# Designing a minibinder against a PepSY-like protein

The target is the beta-lactamase-inhibitor-like PepSY-like domain-containing protein from Eubacteriales.

Target sequence: MSIKKFLFTGITTCLIASSTIPIFASAPQVDLNNPLSISFVLDQLEDKLEKSSDKQYKIDWDFEIIYNNGKVLVVIEYDKEDAKAFKKLTKADLEKLVTAIATEITTTLGKQDIPIQGIIIEDDAAQPTHQFSYNNGKLDIK

Starting binder: QPPPPPPPPPALRERRRARRRRRLGRSDLYLRIFRSMNDNDDGFFSREEFLEAQRARLLVRAR

Co-folded model of the target and the binder:
Amino acid sequence: MSIKKFLFTGITTCLIASSTIPIFASAPQVDLNNPLSISFVLDQLEDKLEKSSDKQYKIDWDFEIIYNNGKVLVVIEYDKEDAKAFKKLTKADLEKLVTAIATEITTTLGKQDIPIQGIIIEDDAAQPTHQFSYNNGKLDIK
Amino acid sequence: QPPPPPPPPPALRERRRARRRRRLGRSDLYLRIFRSMNDNDDGFFSREEFLEAQRARLLVRAR
């Protein structure tokens, strides 16, 4: 009676939209002033994103996400052996990939307004295939 | 939610090591690319900001 109702009420309030109640309970646990804490979180995020994106696109991706001073850089690498598969991706595919990465970053770091820039580049290449920026939900891929 | 720090599978550890080696050898290239994307003296990241963040990433990864 009281216990189950209390748990549901507490859990529901904390978990609803991940932005409920007690104030900062929905906020991320990352201390943006602690570079090691950020690095642990970003390492796990890269792993998560690589696993899902490798499966979705059948490309061996390597993501590197770098944060400092309220800004994020992203390097999206694909293996030279996957170049043919990469060239078959449409602009919409690339927009979907970058948006998935960017939204996970802003959610994980707890700031929707973090400016993100990045590149897509083949392993060992000297020039990127694409350049992008993501700011407040606005994506620009060149 | 604080993510648990599970030990990665062996293949993931090998990928992380390869990624770390690539980063160590490609820092100047990435800095040049990102500066060319931003027509200003600092680019999006300064050299110091980039190297500091990259160093923090390397310290977290096991050697």
């Amino acid at each position: 009676m009281s216990i189950k109702k209390f748990l549901f009420t507490g859990i529901t309030t904390c978990l609803i939209a991940s932005s409920t109640i007690p104030i900062f309970a929905s906020a991320p646990q990352v201390d943006l002033n602690n570079p090691l804490s950020i690095s642990f979180v970003l390492d796990q995020l890269e792993d998560k994103l690589e696993k899902s994106s490798d499966k979705q696109y059948k490309i061996d991706w390597d993501f590197e996400i770098i944060y400092n001073n309220g800004k994020v850089l992203v390097v999206i690498e694909y293996d030279k052996e996957d170049a043919k598969a990469f060239k078959k991706l449409t602009k919409a595919d690339l927009e979907k990939l970058v948006t998935a990465i960017a939204t996970e970053i802003t959610t994980t770091l707890g700031k929707q307004d973090i400016p993100i820039q990045g590149i897509i580049i083949e392993d060992d290449a000297a020039q990127p295939t694409h350049q992008f920026s993501y700011n407040n939900g606005k994506l620009d891929i060149k | 939610q604080p993510p648990p720090p599970p030990p990665p599978p062996p293949a993931l550890r090998e990928r992380r090591r390869a990624r770390r080696r690539r980063r160590l050898g490609r820092s100047d290239l990435y800095l040049r690319i990102f500066r060319s994307m931003n027509d200003n003296d600092d680019g999006f990241f300064s050299r110091e900001e980039f190297l500091e963040a990259q160093r923090a990433r390397l310290l977290v990864r096991a050697r």

All structures and binding effects here are computed, not measured in a laboratory.

## Mutant 1

Problem: True or false: replacement R22K, in the binder's first helix, would outperform the starting design.

Solution: False, the two are predicted to tie. Lysine keeps arginine's salt bridge to target D123 and also reaches target D124, so either positive side chain seems to suit this acidic loop. R22 stays.

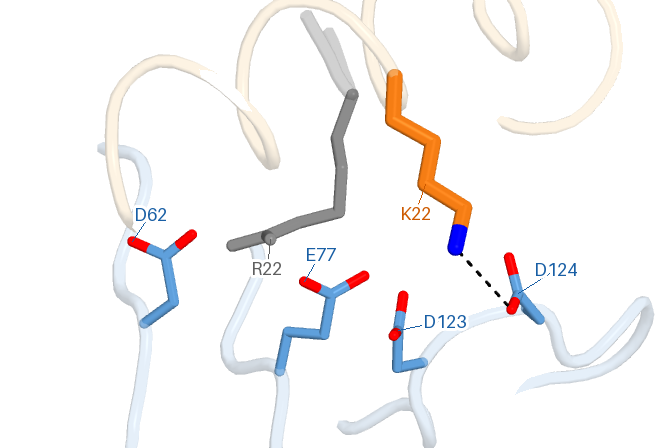
R22K, with the old side chain gray, the new one orange, and target D62, E77, D123 and D124 blue. Here and below, any dashes link polar atoms that lie close in one sampled model; the text follows the consensus of the predictions, so the two can differ.

## Mutant 2

Problem: What does P4K+E49Q do to the interaction?

Solution: Nothing notable; predicted binding holds. Binder position 4 has no stable contact either way. In the second helix, glutamine stays against target N68 but loses glutamate's bonds to target N69 and K71. A new hydrogen bond from binder Q54 to target E64 may compensate. Neither replacement is kept.

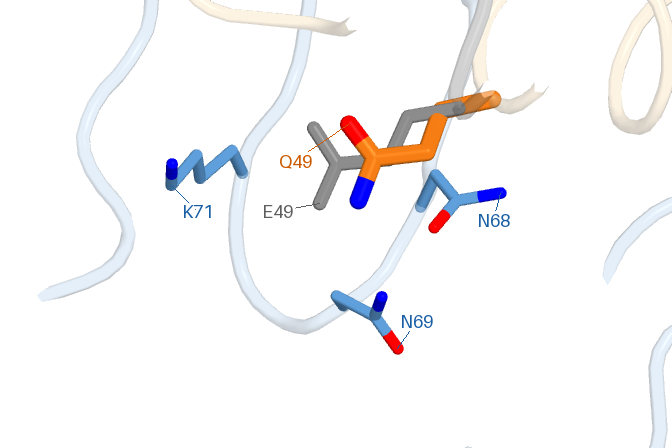
E49Q beside target N68, N69 and K71.

## Mutant 3

Problem: If V60R were made, would binding suffer?

Solution: No, it is expected to hold steady. Valine, late in the second helix, rests against target L36, S39 and F40. Arginine gives up target L36 for a salt bridge to target D43, apparently an even trade. V60 stays.

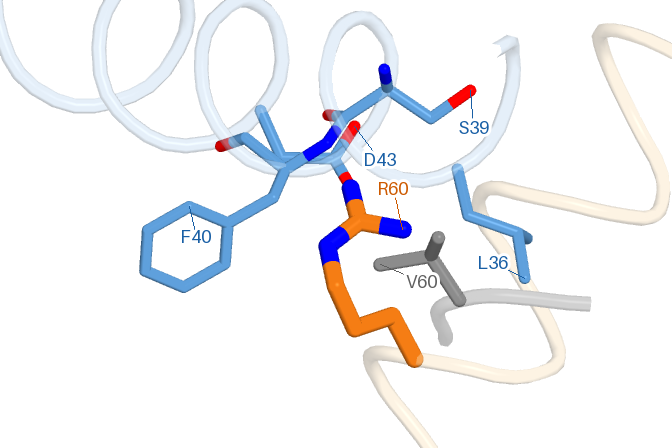
V60R beside target L36, S39, F40 and D43.

## Mutant 4

Problem: If the best design so far acquires P5L+P6G, which way does binding move?

Solution: Probably nowhere; the prediction is flat. Both positions lie in the binder's proline-rich tail and form no lasting contact before or after. The prolines stay.

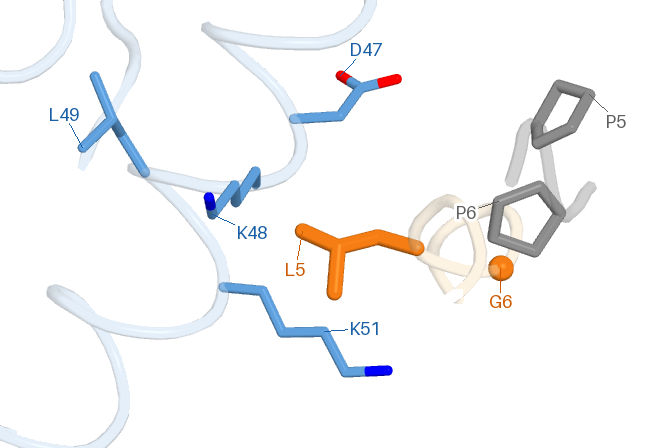
P5L+P6G, with the old binder overlaid on the new pose, near target D47, K48, L49 and K51.

## Mutant 5

Problem: Would A56R outcompete the best design so far?

Solution: Plausibly not; they are modelled as evenly matched. Either residue in the second helix touches target P35, although the backbone hydrogen bond to target S39 disappears with arginine. The added charge finds no partner, and A56 stays.

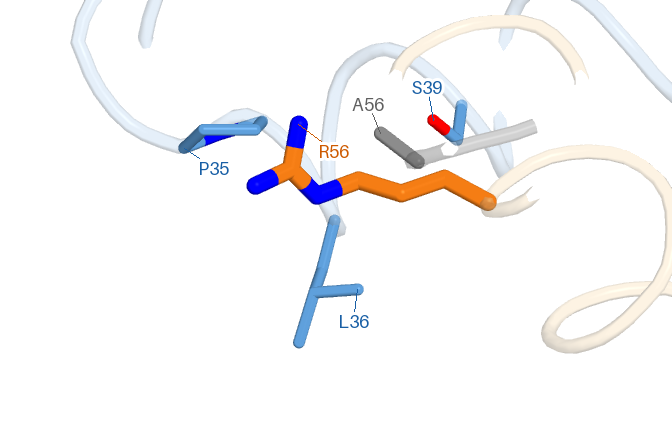
A56R beside target P35, L36 and S39.

## Mutant 6

Problem: Gain, loss or no change from Q54K?

Solution: No predicted change. Glutamine in the second helix only grazes target E64, whereas lysine forms a salt bridge with it and touches target I66. The cost of stripping water from the charges may cancel the benefit. Q54 stays.

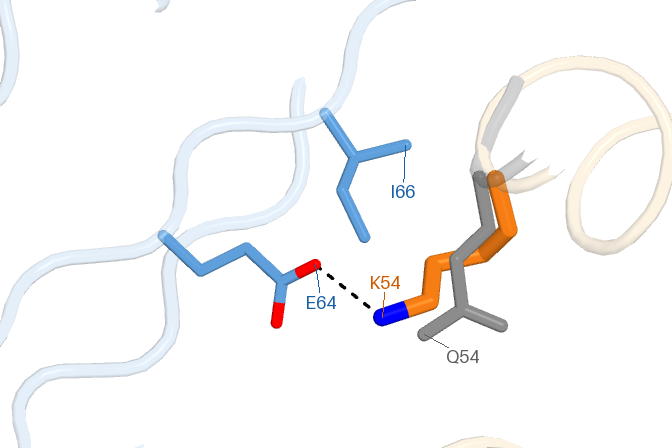
Q54K beside target E64 and I66.

## Mutant 7

Problem: True or false: F44Y+F50T would outperform the best design so far.

Solution: False, it is predicted to underperform. Binder loop residue F44 lies against target K71, L73 and P115 through Q117, while F50 in the second helix covers target I66 and L73. The mutant cannot be placed reliably, so its contacts are unknown. More polar side chains may suit this greasy patch poorly, but neither replacement can be blamed alone. Both are dropped.

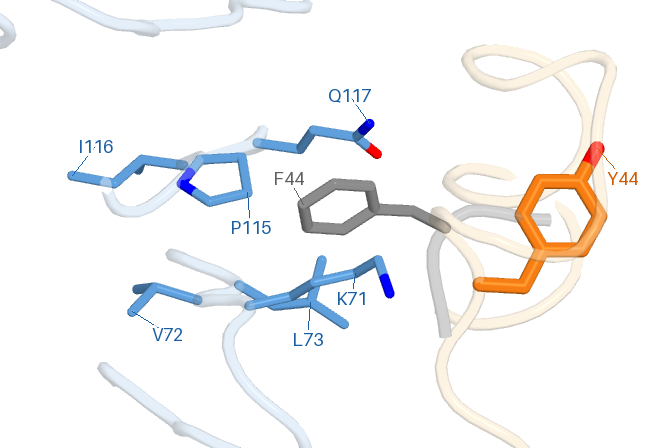
F44Y with target K71, L73, P115, I116 and Q117.

## Mutant 8

Problem: What does S27A+F45L do to the interaction?

Solution: It tightens the modelled interaction. Binder position 27 has no stable contact, though alanine generally favors a helix. In the loop, leucine retains target N68, K71 and L73 but releases target I66 and Y67. Meanwhile, binder R23 gains bonds to target E46 and the backbone of target F63. The credit cannot be divided, and both replacements carry forward.

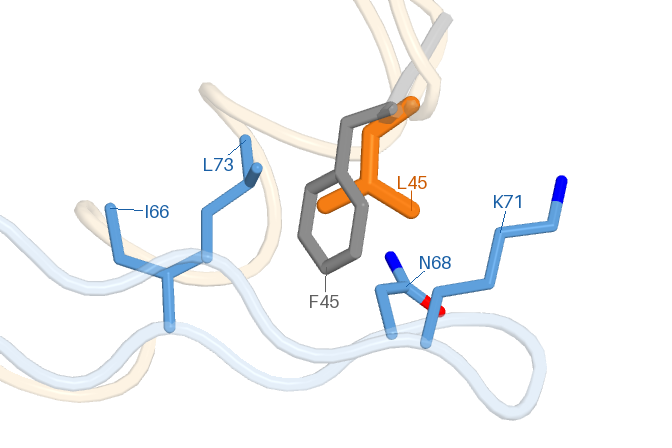
F45L, with the old binder overlaid on the new pose, near target I66, N68, K71 and L73.

## Mutant 9

Problem: If M37L+E49Y were made, would binding suffer?

Solution: Yes, predicted binding suffers. Leucine in the first helix touches target Q131 as methionine does, but tyrosine loses glutamate's hydrogen bonds to target N68 and N69. The pose shifts and binder R23 loses its recently gained bonds, which may contribute. The pair is dropped.

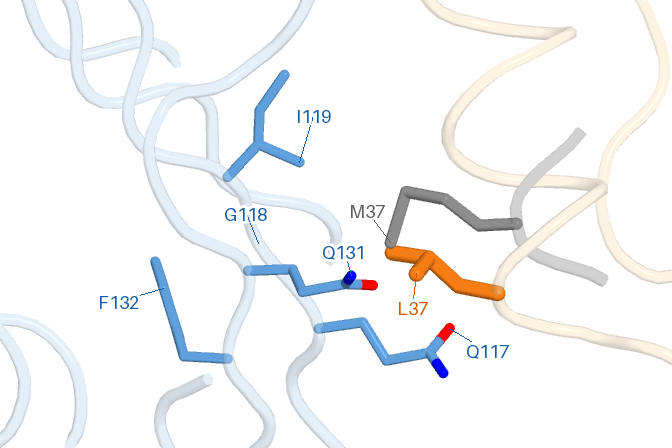
M37L near target Q117, I119 and Q131.

## Mutant 10

Problem: If the best design so far acquires D39F, which way does binding move?

Solution: Downward, the prediction says. Neither side chain at this loop position settles against the target. The harm may be indirect, since binder R23 loses target E46 and F63, and binder F34 leaves target I119. D39 stays.

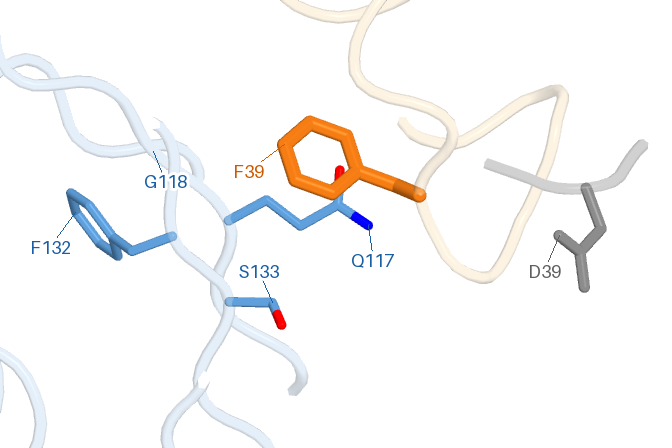
D39F, with the old binder overlaid on the new pose, near target Q117, G118, F132 and S133.

## Mutant 11

Problem: Would M37L+D39F outcompete the best design so far?

Solution: No, it is expected to lose. Beforehand, binder M37 touches target Q131 and binder D39 has no regular partner. The mutant yields no trustworthy pose, so contacts cannot explain the decline. Neither replacement is kept.

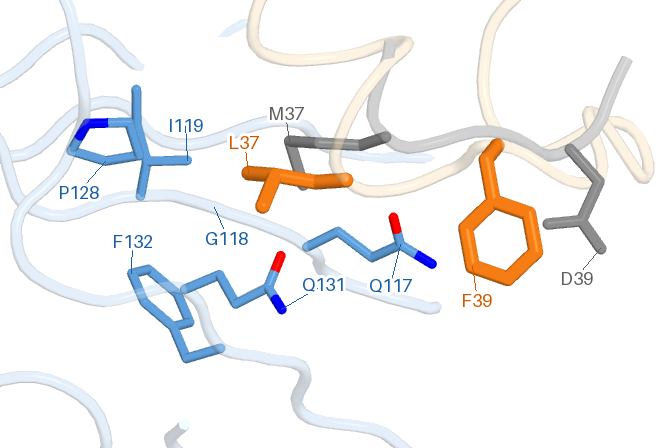
M37L+D39F with target Q117, I119, P128 and Q131.

## Mutant 12

Problem: Gain, loss or no change from E49Y alone?

Solution: A predicted loss. Tyrosine still leans on target N68 but lacks the hydrogen bonds to target N68 and N69, and binder F44 lets go of target K71. In this setting, glutamate seems to help secure the binder at this turn of the target. E49 stays.

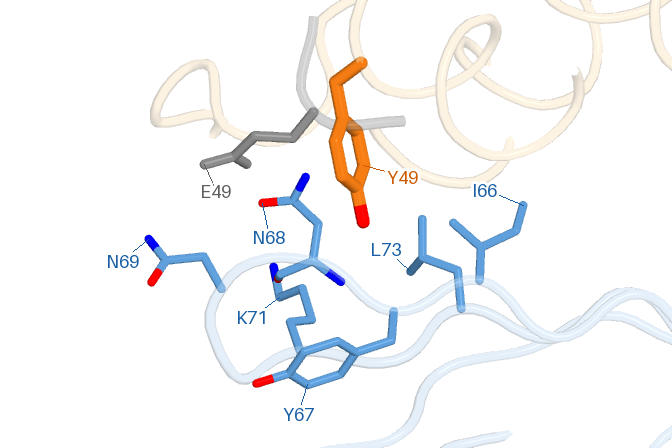
E49Y near target N68, N69 and K71.

## Mutant 13

Problem: True or false: D42S would outperform the best design so far.

Solution: False, the computed result is a tie. Neither residue at this loop position holds the target, so the charge appears dispensable in this pose. D42 stays.

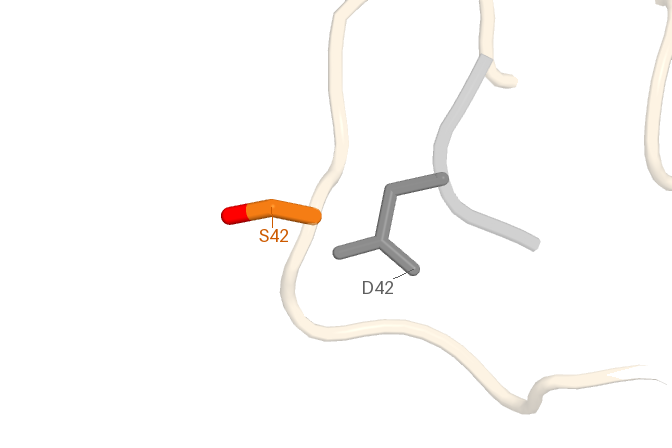
D42S, with the old binder overlaid on the new pose and no target residue close enough to draw.

## Mutant 14

Problem: What does L29P do to the interaction?

Solution: It is predicted to loosen it. Leucine rests on target A126, a contact proline loses. Proline also lacks the backbone hydrogen that helical bonding needs, so it may distort the first helix. L29 stays.

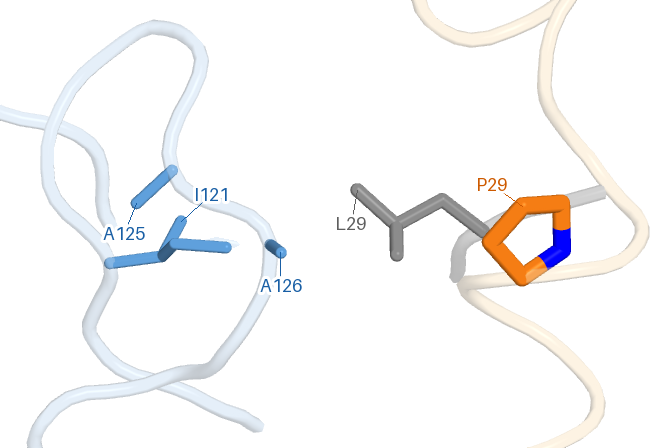
L29P near target I121, A125 and A126.

## Mutant 15

Problem: If D39F+E49Y were made, would binding suffer?

Solution: No, predicted binding actually improves. The pose shifts, and binder position 39, previously unengaged, now lies against target K71, V72, L73 and Q117, with a backbone hydrogen bond to that lysine. Binder position 49 trades target N68 and N69 for a hydrogen bond to the backbone of target Y67.

Each replacement alone does worse in this same design, so the benefit depends on the pair. Perhaps releasing glutamate's hold lets phenylalanine reach the target's strands. Both carry forward.

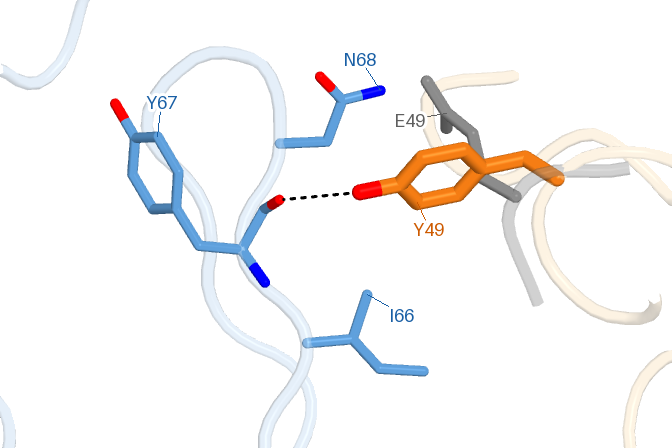
E49Y, with the old binder overlaid on the new pose, near target I66, Y67 and N68.

## Mutant 16

Problem: If the best design so far acquires A53L, which way does binding move?

Solution: Upward, by prediction. Alanine in the second helix only brushes target E64, while leucine reaches target I66. Covering this hydrophobic side chain plausibly outweighs the losses, which include binder Y49's bond to target Y67. A53L carries forward.

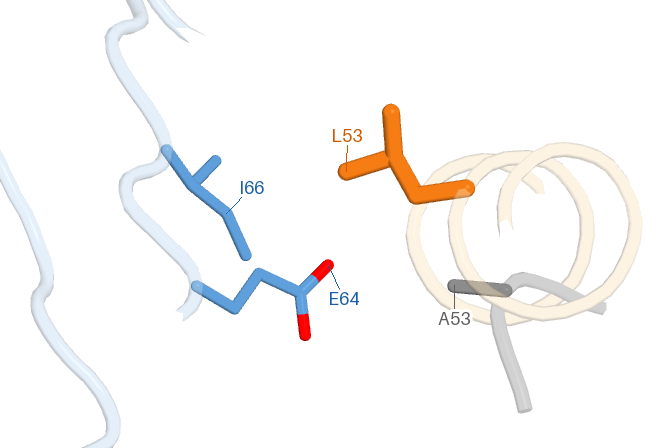
A53L beside target E64 and I66.

## Mutant 17

Problem: Would P10A outcompete the best design so far?

Solution: Plausibly not; their computed binding is about equal. Neither residue at this tail position engages the target. P10 stays.

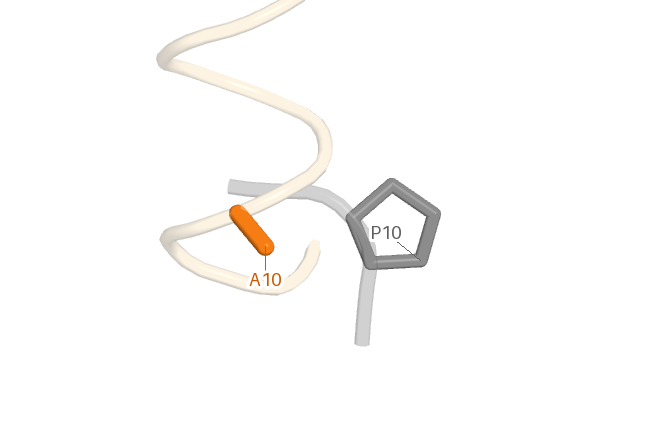
P10A, with no target residue close enough to draw.

## Mutant 18

Problem: Gain, loss or no change from P9G+R15K?

Solution: A large predicted loss. In the first helix, arginine bridges target D79 and D82, whereas lysine pairs with target D60 and D79. Binder position 9 remains unengaged. Losing arginine's broad charged tip may matter, as may glycine's flexibility, but the contacts do not explain so steep a fall, and neither replacement is tested alone. Both are dropped.

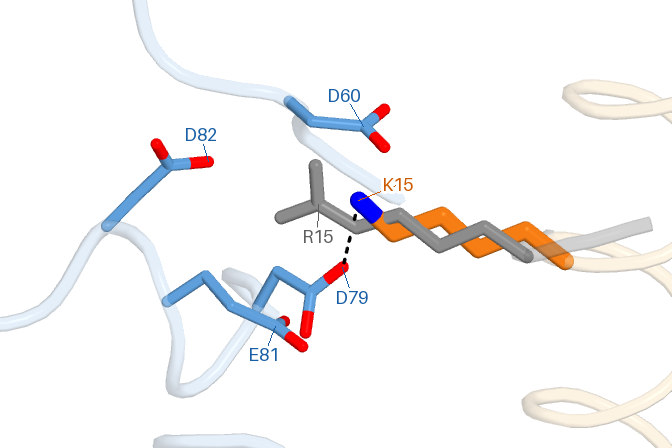
R15K near target D60, D79, E81 and D82.

## What the target wants

The best design overall is mutant 16, which carries S27A+D39F+F45L+E49Y+A53L. It has a confidently modelled interface and is predicted to bind far better than the start.

Final binder: QPPPPPPPPPALRERRRARRRRRLGRADLYLRIFRSMNFNDDGFLSREYFLELQRARLLVRAR

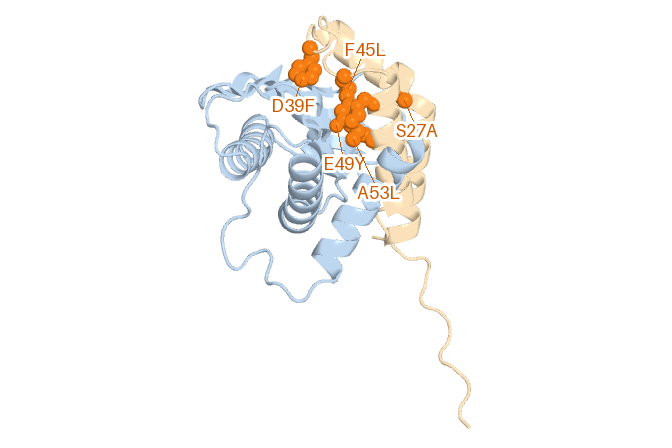
The final complex, with the target pale blue, the binder pale orange and the changed side chains as orange spheres.

The predictions favor positive side chains facing the target's acidic surface. Binder R15, R16, R19, R22 and R23 meet a patch including target D60, D62, E64, E77, D79 and D123, while binder R57, R61 and R63 reach target E46, D47 and E50. Lysine serves at position 22 in the starting design, where extra positive charge at 54, 56 or 60 brings no clear gain.

They also favor hydrophobic cover for the target's strands. Binder Y30, I33, F34 and M37 lie across target L73, V75, I119 and I121, and binder L45, F50 and L53 gather around target I66, with leucine preferred to alanine at 53. The binder's aromatic F39 and F44 both meet target K71, although F39 helps only when introduced alongside Y49.

The predictions argue against proline at binder position 29, against making D39F or E49Y without the other, and against the pairs F44Y+F50T and, especially, P9G+R15K.